# Reading a nanobody interface, swap by swap

The surface this nanobody covers on its target, a DUF2794 domain-containing protein from Maricaulis, has two parts: a helix bearing both charged and oily side chains, and a neighbouring strand with backbone groups available for hydrogen bonding.

Target sequence: MQSLSPFAKRKPDPVMWNRRELDAILRVYGRFVAQGEWKDYAIDGLRTEAVFSIFRRASEVPMFTVVKTPADTNRQGQYKVIAMSGQILKRGNDLTQVMKVFEKKKFQVID

Starting nanobody: QVQLVESGGGLVQAGGSLRLSCAASGRTSSLLTMGWFRQAQGKEREFVATIFLDVDATYYTNSVKGRFTISRDDATNTVYLQMNSLKPEDTAIYYCAAQRFGGNQRMGKAESYAYWGQGTQVTVSS

Computed backbone of the complex, before any changes:
């Protein structure tokens, strides 16, 4: 809730996660936290994308990132999950479906 | 727009227990997490525990894991920190803190917490 003067608005507003999107991420995140697999998070709003970063250890580089890029909605989809290697693990316009990448067996015991 | 009020601090013998409460009021629907930091005399404020308000996900710093339990009561917008097996090293001012929905957040970074209580003293004697 911000009232901006025309003179104060020199940069576009960042892309942010809305509540429904964060809820979808956190339902998955919460399970892995409860299992002790994921140790930290970061949430960032950037000029072209919103990022949820998932860390195995505090202060390390993220093990995974969940990214929303609204400009990609009419292309390969605005949501994606990226591994530390840079590999896109899953992409689409339905965040709940994209997050199901973490339901595969290989993520149930990752250390 | 959110006020946090801690209670439950006090003096306790080593091995004892205390339960801290943090009541949130105001625009509490804007909150992502509530949790606890602590600051011992002469030391930096450090992360203790946090809970996500939309899901049952909790985190603890290593030194309290297994001894402290964070929980919440949705009906009263209150978060609790149950502290068992207390040690003299747990002596500190305990601060309730909350991260807002939206913006940039990191779990252990105090600067990412938008709201803070005034603190409650916990003293653990030998």
């Amino acid at each position: 809730m911000q009232s901006l003067s025309p003179f104060a608005k020199r940069k576009p507003d960042p892309v942010m996660w809305n509540r429904r999107e964060l809820d979808a991420i956190l339902r998955v995140y919460g399970r892995f936290v409860a299992q002790g697999e994921w140790k930290d998070y970061a949430i960032d709003g950037l000029r072209t994308e919103a990022v949820f970063s998932i860390f195995r250890r505090a202060s390390e580089v993220p093990m995974f990132t969940v990214v929303k890029t609204p400009a990609d909605t009419n292309r390969q989809g605005q949501y994606k999950v990226i591994a530390m290697s840079g590999q896109i693990l899953k992409r689409g316009n339905d965040l709940t479906q994209v997050m199901k990448v973490f339901e595969k067996k290989k993520f149930q015991v990752i250390d | 727009q959110v006020q946090l009020v801690e209670s439950g601090g006090g003096l306790v013998q080593a091995g004892g227990s205390l339960r801290l409460s943090c009541a949130a009021s105001g625009r509490t629907s804007s909150l992502l997490t509530m949790g606890w930091f602590r600051q011992a005399q002469g030391k930096e404020r450090e992360f203790v525990a946090t809970i996500f308000l939309d899901v049952d996900a909790t985190y603890y710093t290593n030194s309290v894991k297994g001894r402290f339990t964070i929980s919440r009561d949705d009906a009263t917008n209150t978060v609790y920190l149950q502290m068992n097996s207390l040690k003299p090293e747990d002596t500190a001012i305990y601060y309730c803190a909350a991260q807002r929905f939206g913006g940039n957040q990191r779990m252990g970074k105090a600067e990412s917490y938008a709201y803070w209580g005034q603190g409650t003293q916990v003293t653990v004697s030998s």

Numbering runs sequentially along each chain, without an antibody scheme. Initially, the binder's CDR1 and CDR2 loops meet the target's helix around R19 and L26, while CDR3 follows the target's strand from D40 to G45. Every structure and outcome here is computed, and none has been measured. Each mutant is built on the running best, beginning with the starting nanobody.

## N104D

What is the predicted net effect of N104D on binding?

Result: Essentially none. Aspartate keeps this CDR3 position's hydrogen bond to the backbone of target G45, and its charge appears tolerated despite lying near target D44. The starting design stays.

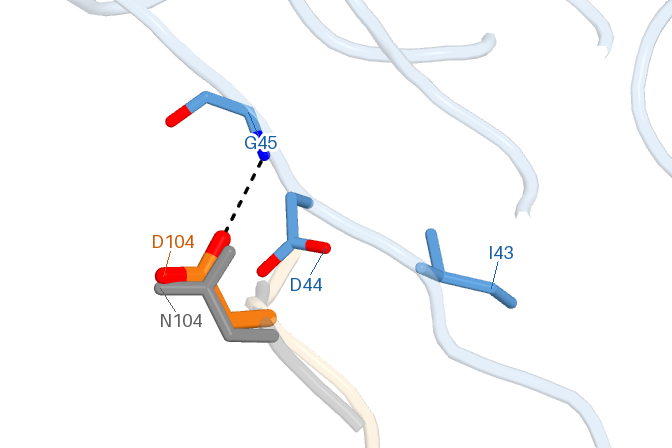
N104D near target I43, D44 and G45, with the old side chain gray, the new one orange and target residues blue. Only one of the repeated predictions is pictured each time, with dashes for its possible hydrogen bonds; the text goes by what most predictions agree on, which may be fewer bonds.

## N104D, Q105F and G108K

Do N104D, Q105F and G108K leave predicted binding intact?

Result: Yes, and they improve it greatly. In CDR3, F105 keeps the backbone hydrogen bond with target I43 and rests against target Y41. Where glycine had no lasting contact, K108 hydrogen-bonds to target K39's backbone and to D40. Binder L31 and M107 gain backbone hydrogen bonds to target R19 and Y41, respectively. Since N104D alone changes little, the other swaps probably matter more. All three carry forward.

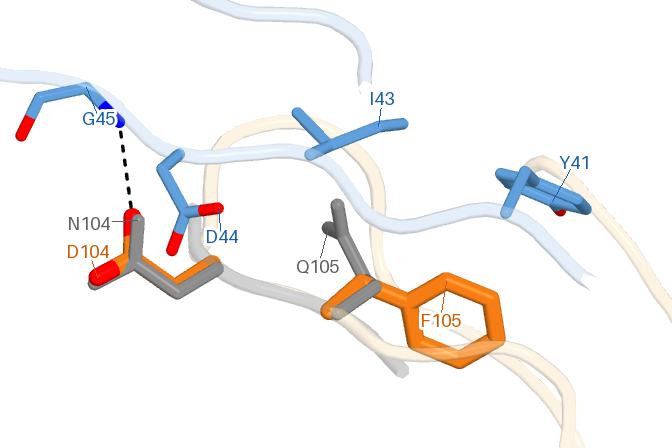
N104D and Q105F beside target Y41, I43, D44 and G45.

## D104S, F105I and K108G

Up, down or flat: where does modelled binding go after D104S, F105I and K108G?

Result: Far down. S104 hydrogen-bonds to target D44 instead of G45, I105 leaves target Y41, and G108 gives up the bonds to target K39 and D40. Binder M107 also loses its backbone pairing, suggesting a looser hold along the strand.

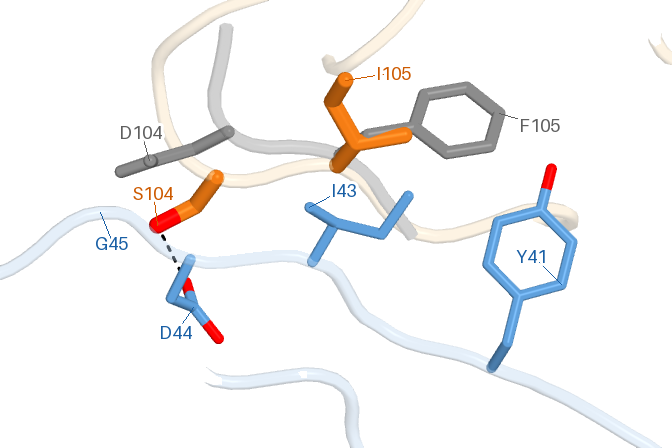
F105I and D104S beside target Y41, I43, D44 and G45.

## F52S, V55M and R106Y

Is the mutant with F52S, V55M and R106Y predicted to bind more strongly or more weakly than the running best?

Result: Much more weakly, with no reliable bound arrangement. The swaps remove a CDR2 ring from target L26 and Y41, lengthen a side chain beside target D23 and R27, and eliminate CDR3's salt bridge to target D40. Any could contribute.

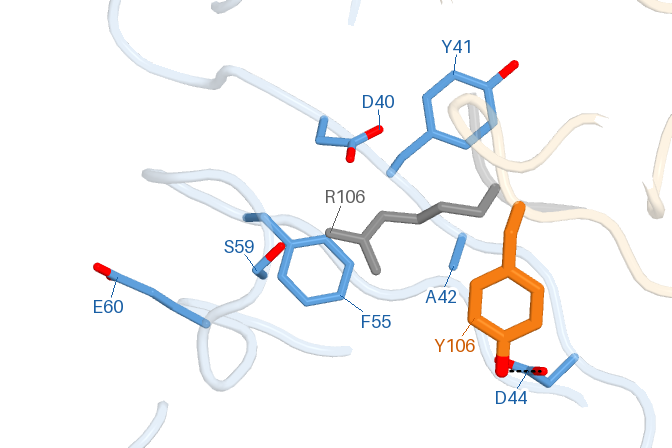
R106Y with target D40, A42 and F55.

## S30G, G102S and G103T

Do S30G, G102S and G103T weaken or strengthen computed binding?

Result: They weaken it sharply, leaving the binder's placement uncertain. The original residues only graze target R19, M16 and I43, so contacts explain little. Perhaps CDR3 needs a backbone shape that these glycine replacements resist.

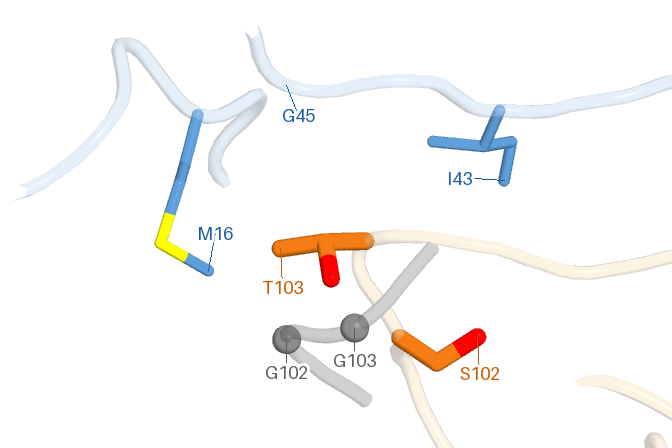
G103T and G102S near target M16, I43 and G45.

## L31D, D104S and F105D

How does the mutant with L31D, D104S and F105D compare with the running best in predicted affinity?

Result: It falls far short, and no dependable complex emerges. Position 105 trades a ring against target Y41 for a charge, which may be costly to bury. The simultaneous swaps near target R19 and G45 prevent assigning blame.

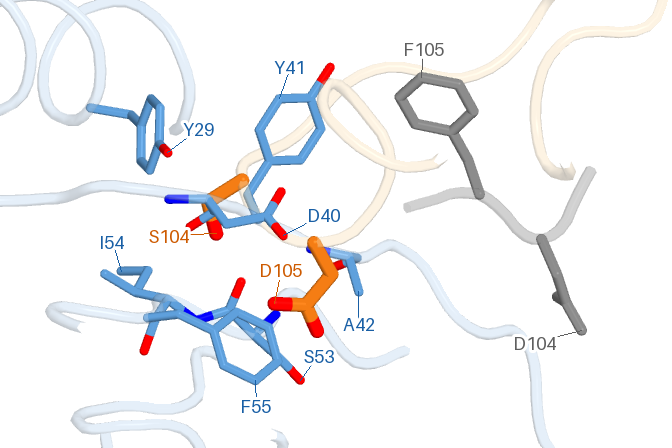
F105D and D104S laid onto the earlier design's pose, with target Y29, Y41 and F55.

## T33I, D54Y and V55D

What net effect on binding is expected from T33I, D54Y and V55D?

Result: A large loss, without a settled binding position. Binder T33 only brushes target Y41, but D54Y removes a salt bridge to target R19, and V55D puts an acid where valine meets target D23 and R27. Poorer charge matching is plausible.

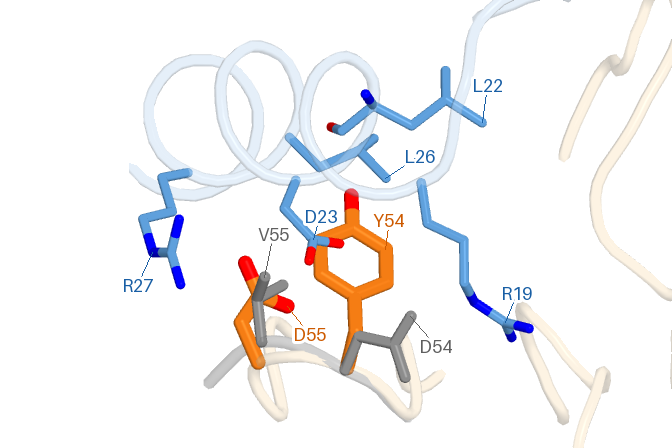
D54Y and V55D overlaid on the earlier design's pose, with target R19, D23 and R27.

## D54G, Y59F and R106K

Does modelled binding stay intact with D54G, Y59F and R106K?

Result: No, it suffers badly, and the new contacts are uncertain. Glycine cannot form the salt bridge to target R19, and phenylalanine drops a hydroxyl from the ring beside target V33. Lysine keeps the charge facing target D40 but lacks arginine's flat, branched tip.

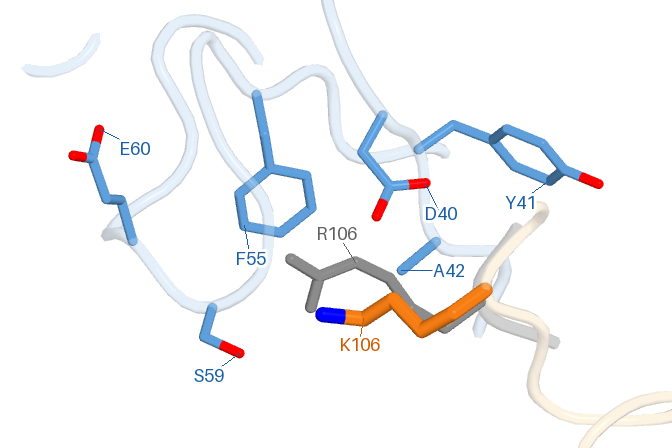
R106K with target D40, A42 and F55.

## Y59W

Does predicted binding go up, go down or stay flat after Y59W?

Result: Down. The larger CDR2 ring still touches target V33 and adds contact with target K39. These contacts do not explain the decline, though the extra bulk may fit awkwardly.

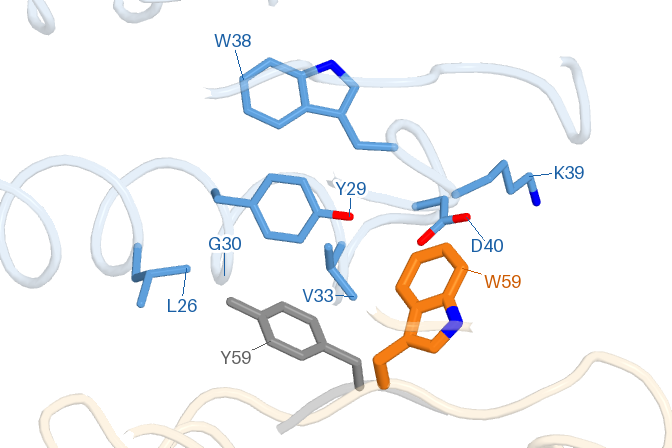
Y59W among target Y29, V33 and K39.

## R106Y

Is the R106Y mutant a stronger or weaker predicted binder than the running best?

Result: Far weaker, with no convincing placement on the target. Arginine lies against target A42 and F55 while forming a salt bridge with D40. Tyrosine offers a flat surface but no charge, suggesting that arginine's combination of reach and charge matters.

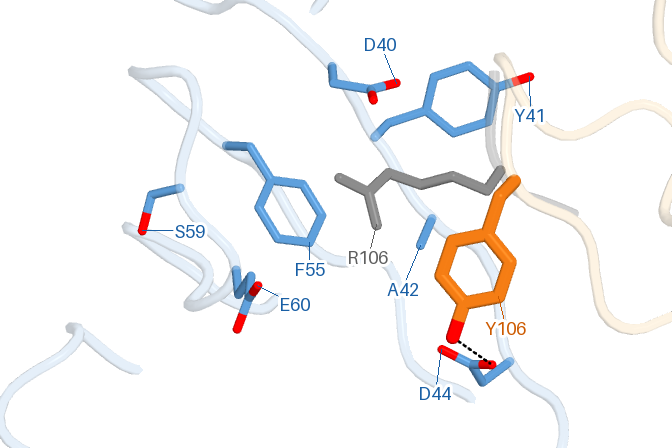
R106Y beside target D40, A42 and F55.

## F105I

Does F105I strengthen or weaken modelled binding?

Result: It weakens it greatly. Isoleucine still touches target Y41 and pairs with target I43's backbone. Elsewhere, however, binder Q99 loses its hydrogen bond to Y41, and binder R106 switches its salt bridge from target D40 to D44. The phenyl ring may help position the surrounding loop.

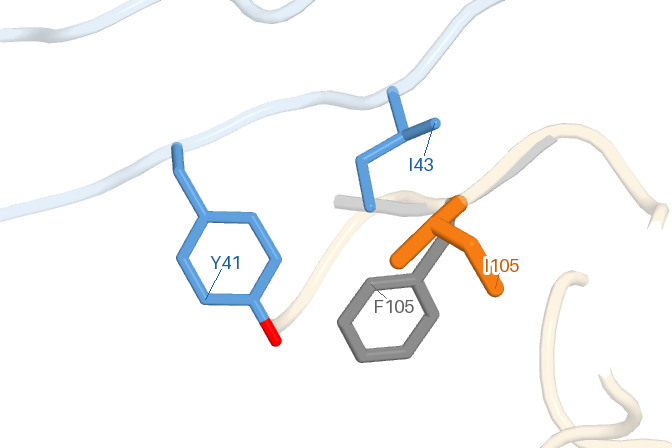
F105I with target Y41 and I43.

## Q99N, R106V and K108D

How does predicted affinity with Q99N, R106V and K108D compare with the running best?

Result: It lags far behind, and the complex is poorly defined. These CDR3 swaps shorten a hydrogen-bond partner of target Y41, remove the salt bridge to target D40 and put an acid near D40, where repulsion is likely.

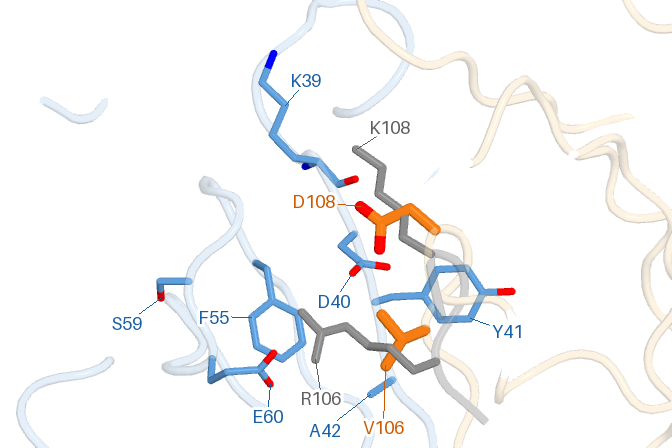
R106V and K108D laid onto the earlier design's pose, with target K39, D40 and F55.

## L32I, D104S and M107A

What is the computed net effect on binding of L32I, D104S and M107A?

Result: A large loss. Position 32 in CDR1 makes only glancing contact before and after, and S104 hydrogen-bonds to both target D44 and G45. A107 still touches target Y41 but loses their backbone pairing, one possible cause.

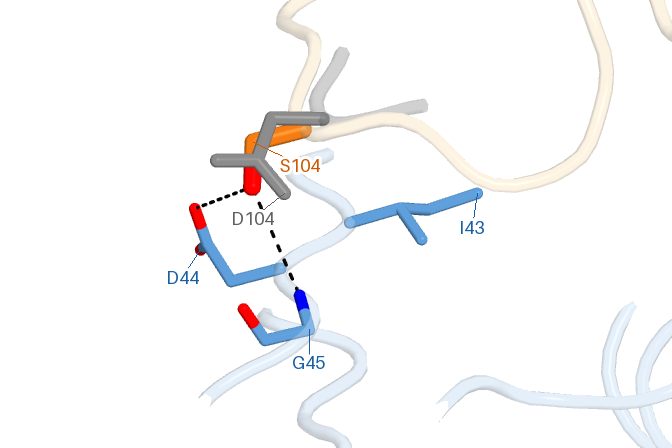
D104S near target I43, D44 and G45.

## G103D

Does G103D leave predicted binding intact?

Result: Yes, and it improves it. This CDR3 glycine skims target M16 and I43, while aspartate skims only I43, so the contacts offer no explanation. Position 103 evidently need not be glycine, and G103D joins the running best.

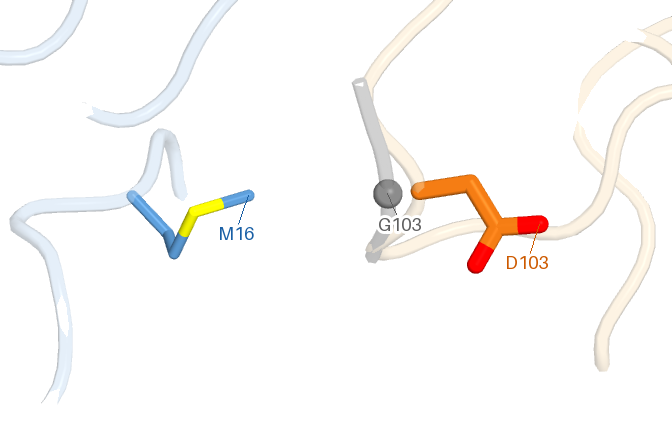
G103D near target M16.

## L31D, F101D and F105W

Up, down or flat: what is expected of binding after L31D, F101D and F105W?

Result: Steeply down, with no trustworthy bound structure. Binder L31 meets target R19 through its backbone, whereas F101 lies against target N18, R19 and L22. Losing that ring could hurt, as could enlarging the one beside target Y41.

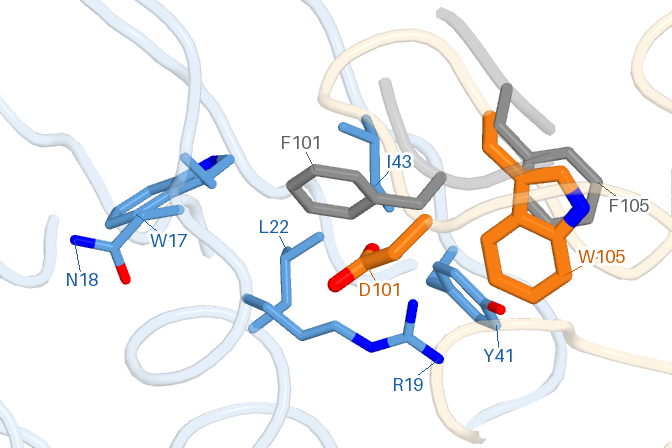
F105W and F101D overlaid on the earlier design's pose, with target N18, R19, L22 and Y41.

## A57V, Y59T and K109R

Do A57V, Y59T and K109R make a stronger or weaker predicted binder?

Result: Stronger. In CDR2, V57 reaches target L26 as well as G30, while T59 keeps target V33 but releases K39. R109 in CDR3 merely grazes target E60. Binder F52 trades target Y29 and Y41 for L22 and D23. A snugger fit on the helix may explain the gain, though no swap is isolated. All three carry forward.

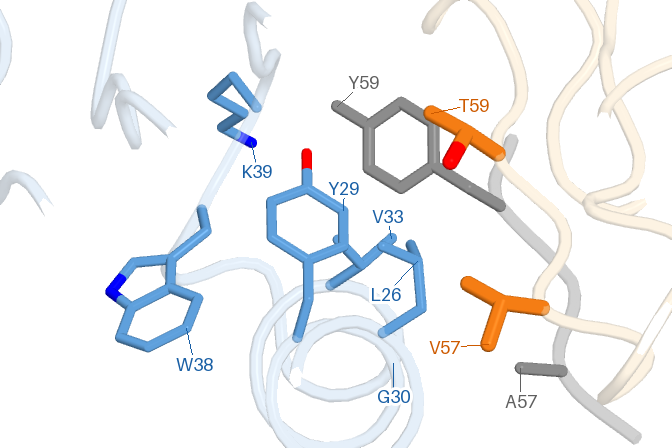
Y59T and A57V with target L26, G30, V33 and K39.

## D54V

Is D54V expected to weaken or strengthen binding?

Result: It weakens it greatly. Aspartate forms a salt bridge with target R19, whereas valine finds no lasting partner, and binder F52 and V55 also lose helix contacts. The bridge seems to anchor CDR2 despite the like charge of nearby target D23.

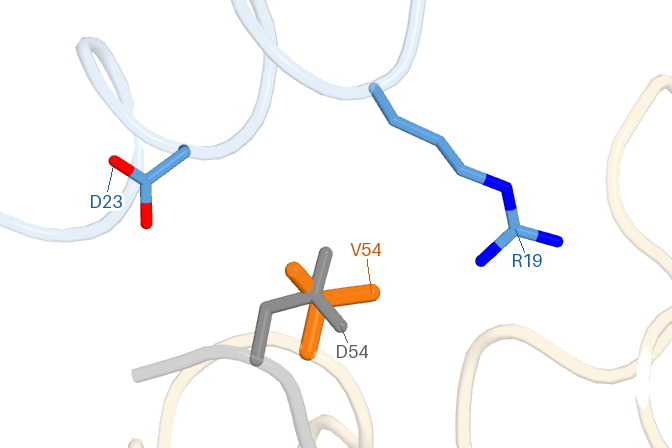
D54V beside target R19 and D23.

## D104Y

How does the D104Y mutant compare with the running best in computed affinity?

Result: It falls far below. Tyrosine rests on target A42 and D44 but loses the hydrogen bond to target G45's backbone. Asparagine and aspartate both make that bond, which appears more valuable than relieving repulsion with D44.

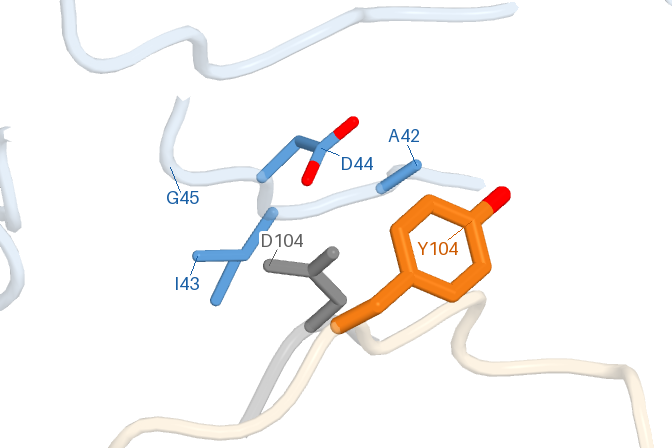
D104Y with target A42, D44 and G45.

## What this target wants

The overall best design carries A57V, Y59T, G103D, N104D, Q105F, G108K and K109R, and is predicted to bind far better than the start.

Final sequence: QVQLVESGGGLVQAGGSLRLSCAASGRTSSLLTMGWFRQAQGKEREFVATIFLDVDVTTYTNSVKGRFTISRDDATNTVYLQMNSLKPEDTAIYYCAAQRFGDDFRMKRAESYAYWGQGTQVTVSS

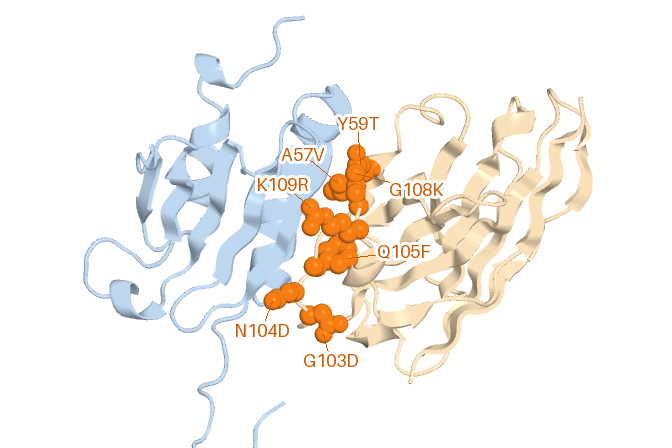
The whole final complex, with the target pale blue, the binder pale orange and side chains that differ from the start as orange spheres.

Along the target's strand, the predictions favor a CDR3 whose backbone at 105 and 107 pairs with target I43 and Y41. Single swaps support phenylalanine at binder 105, arginine at 106 facing target D40, and a short hydrogen-bonding aspartate or asparagine at 104. Aspartate at 103 helps for unclear reasons. Binder F101, M107 and K108 also make contacts, but their support comes only from combined swaps.

Along the helix, the predictions favor aspartate at binder 54 opposite target R19. Less certainly, they favor hydrophobic residues at 52, 55 and 57 around target L26, accompanied by threonine at 59. They argue against removing either salt bridge, placing tryptophan at 59 or tyrosine at 104, and replacing the ring at 105 with isoleucine, even though it keeps the local contacts.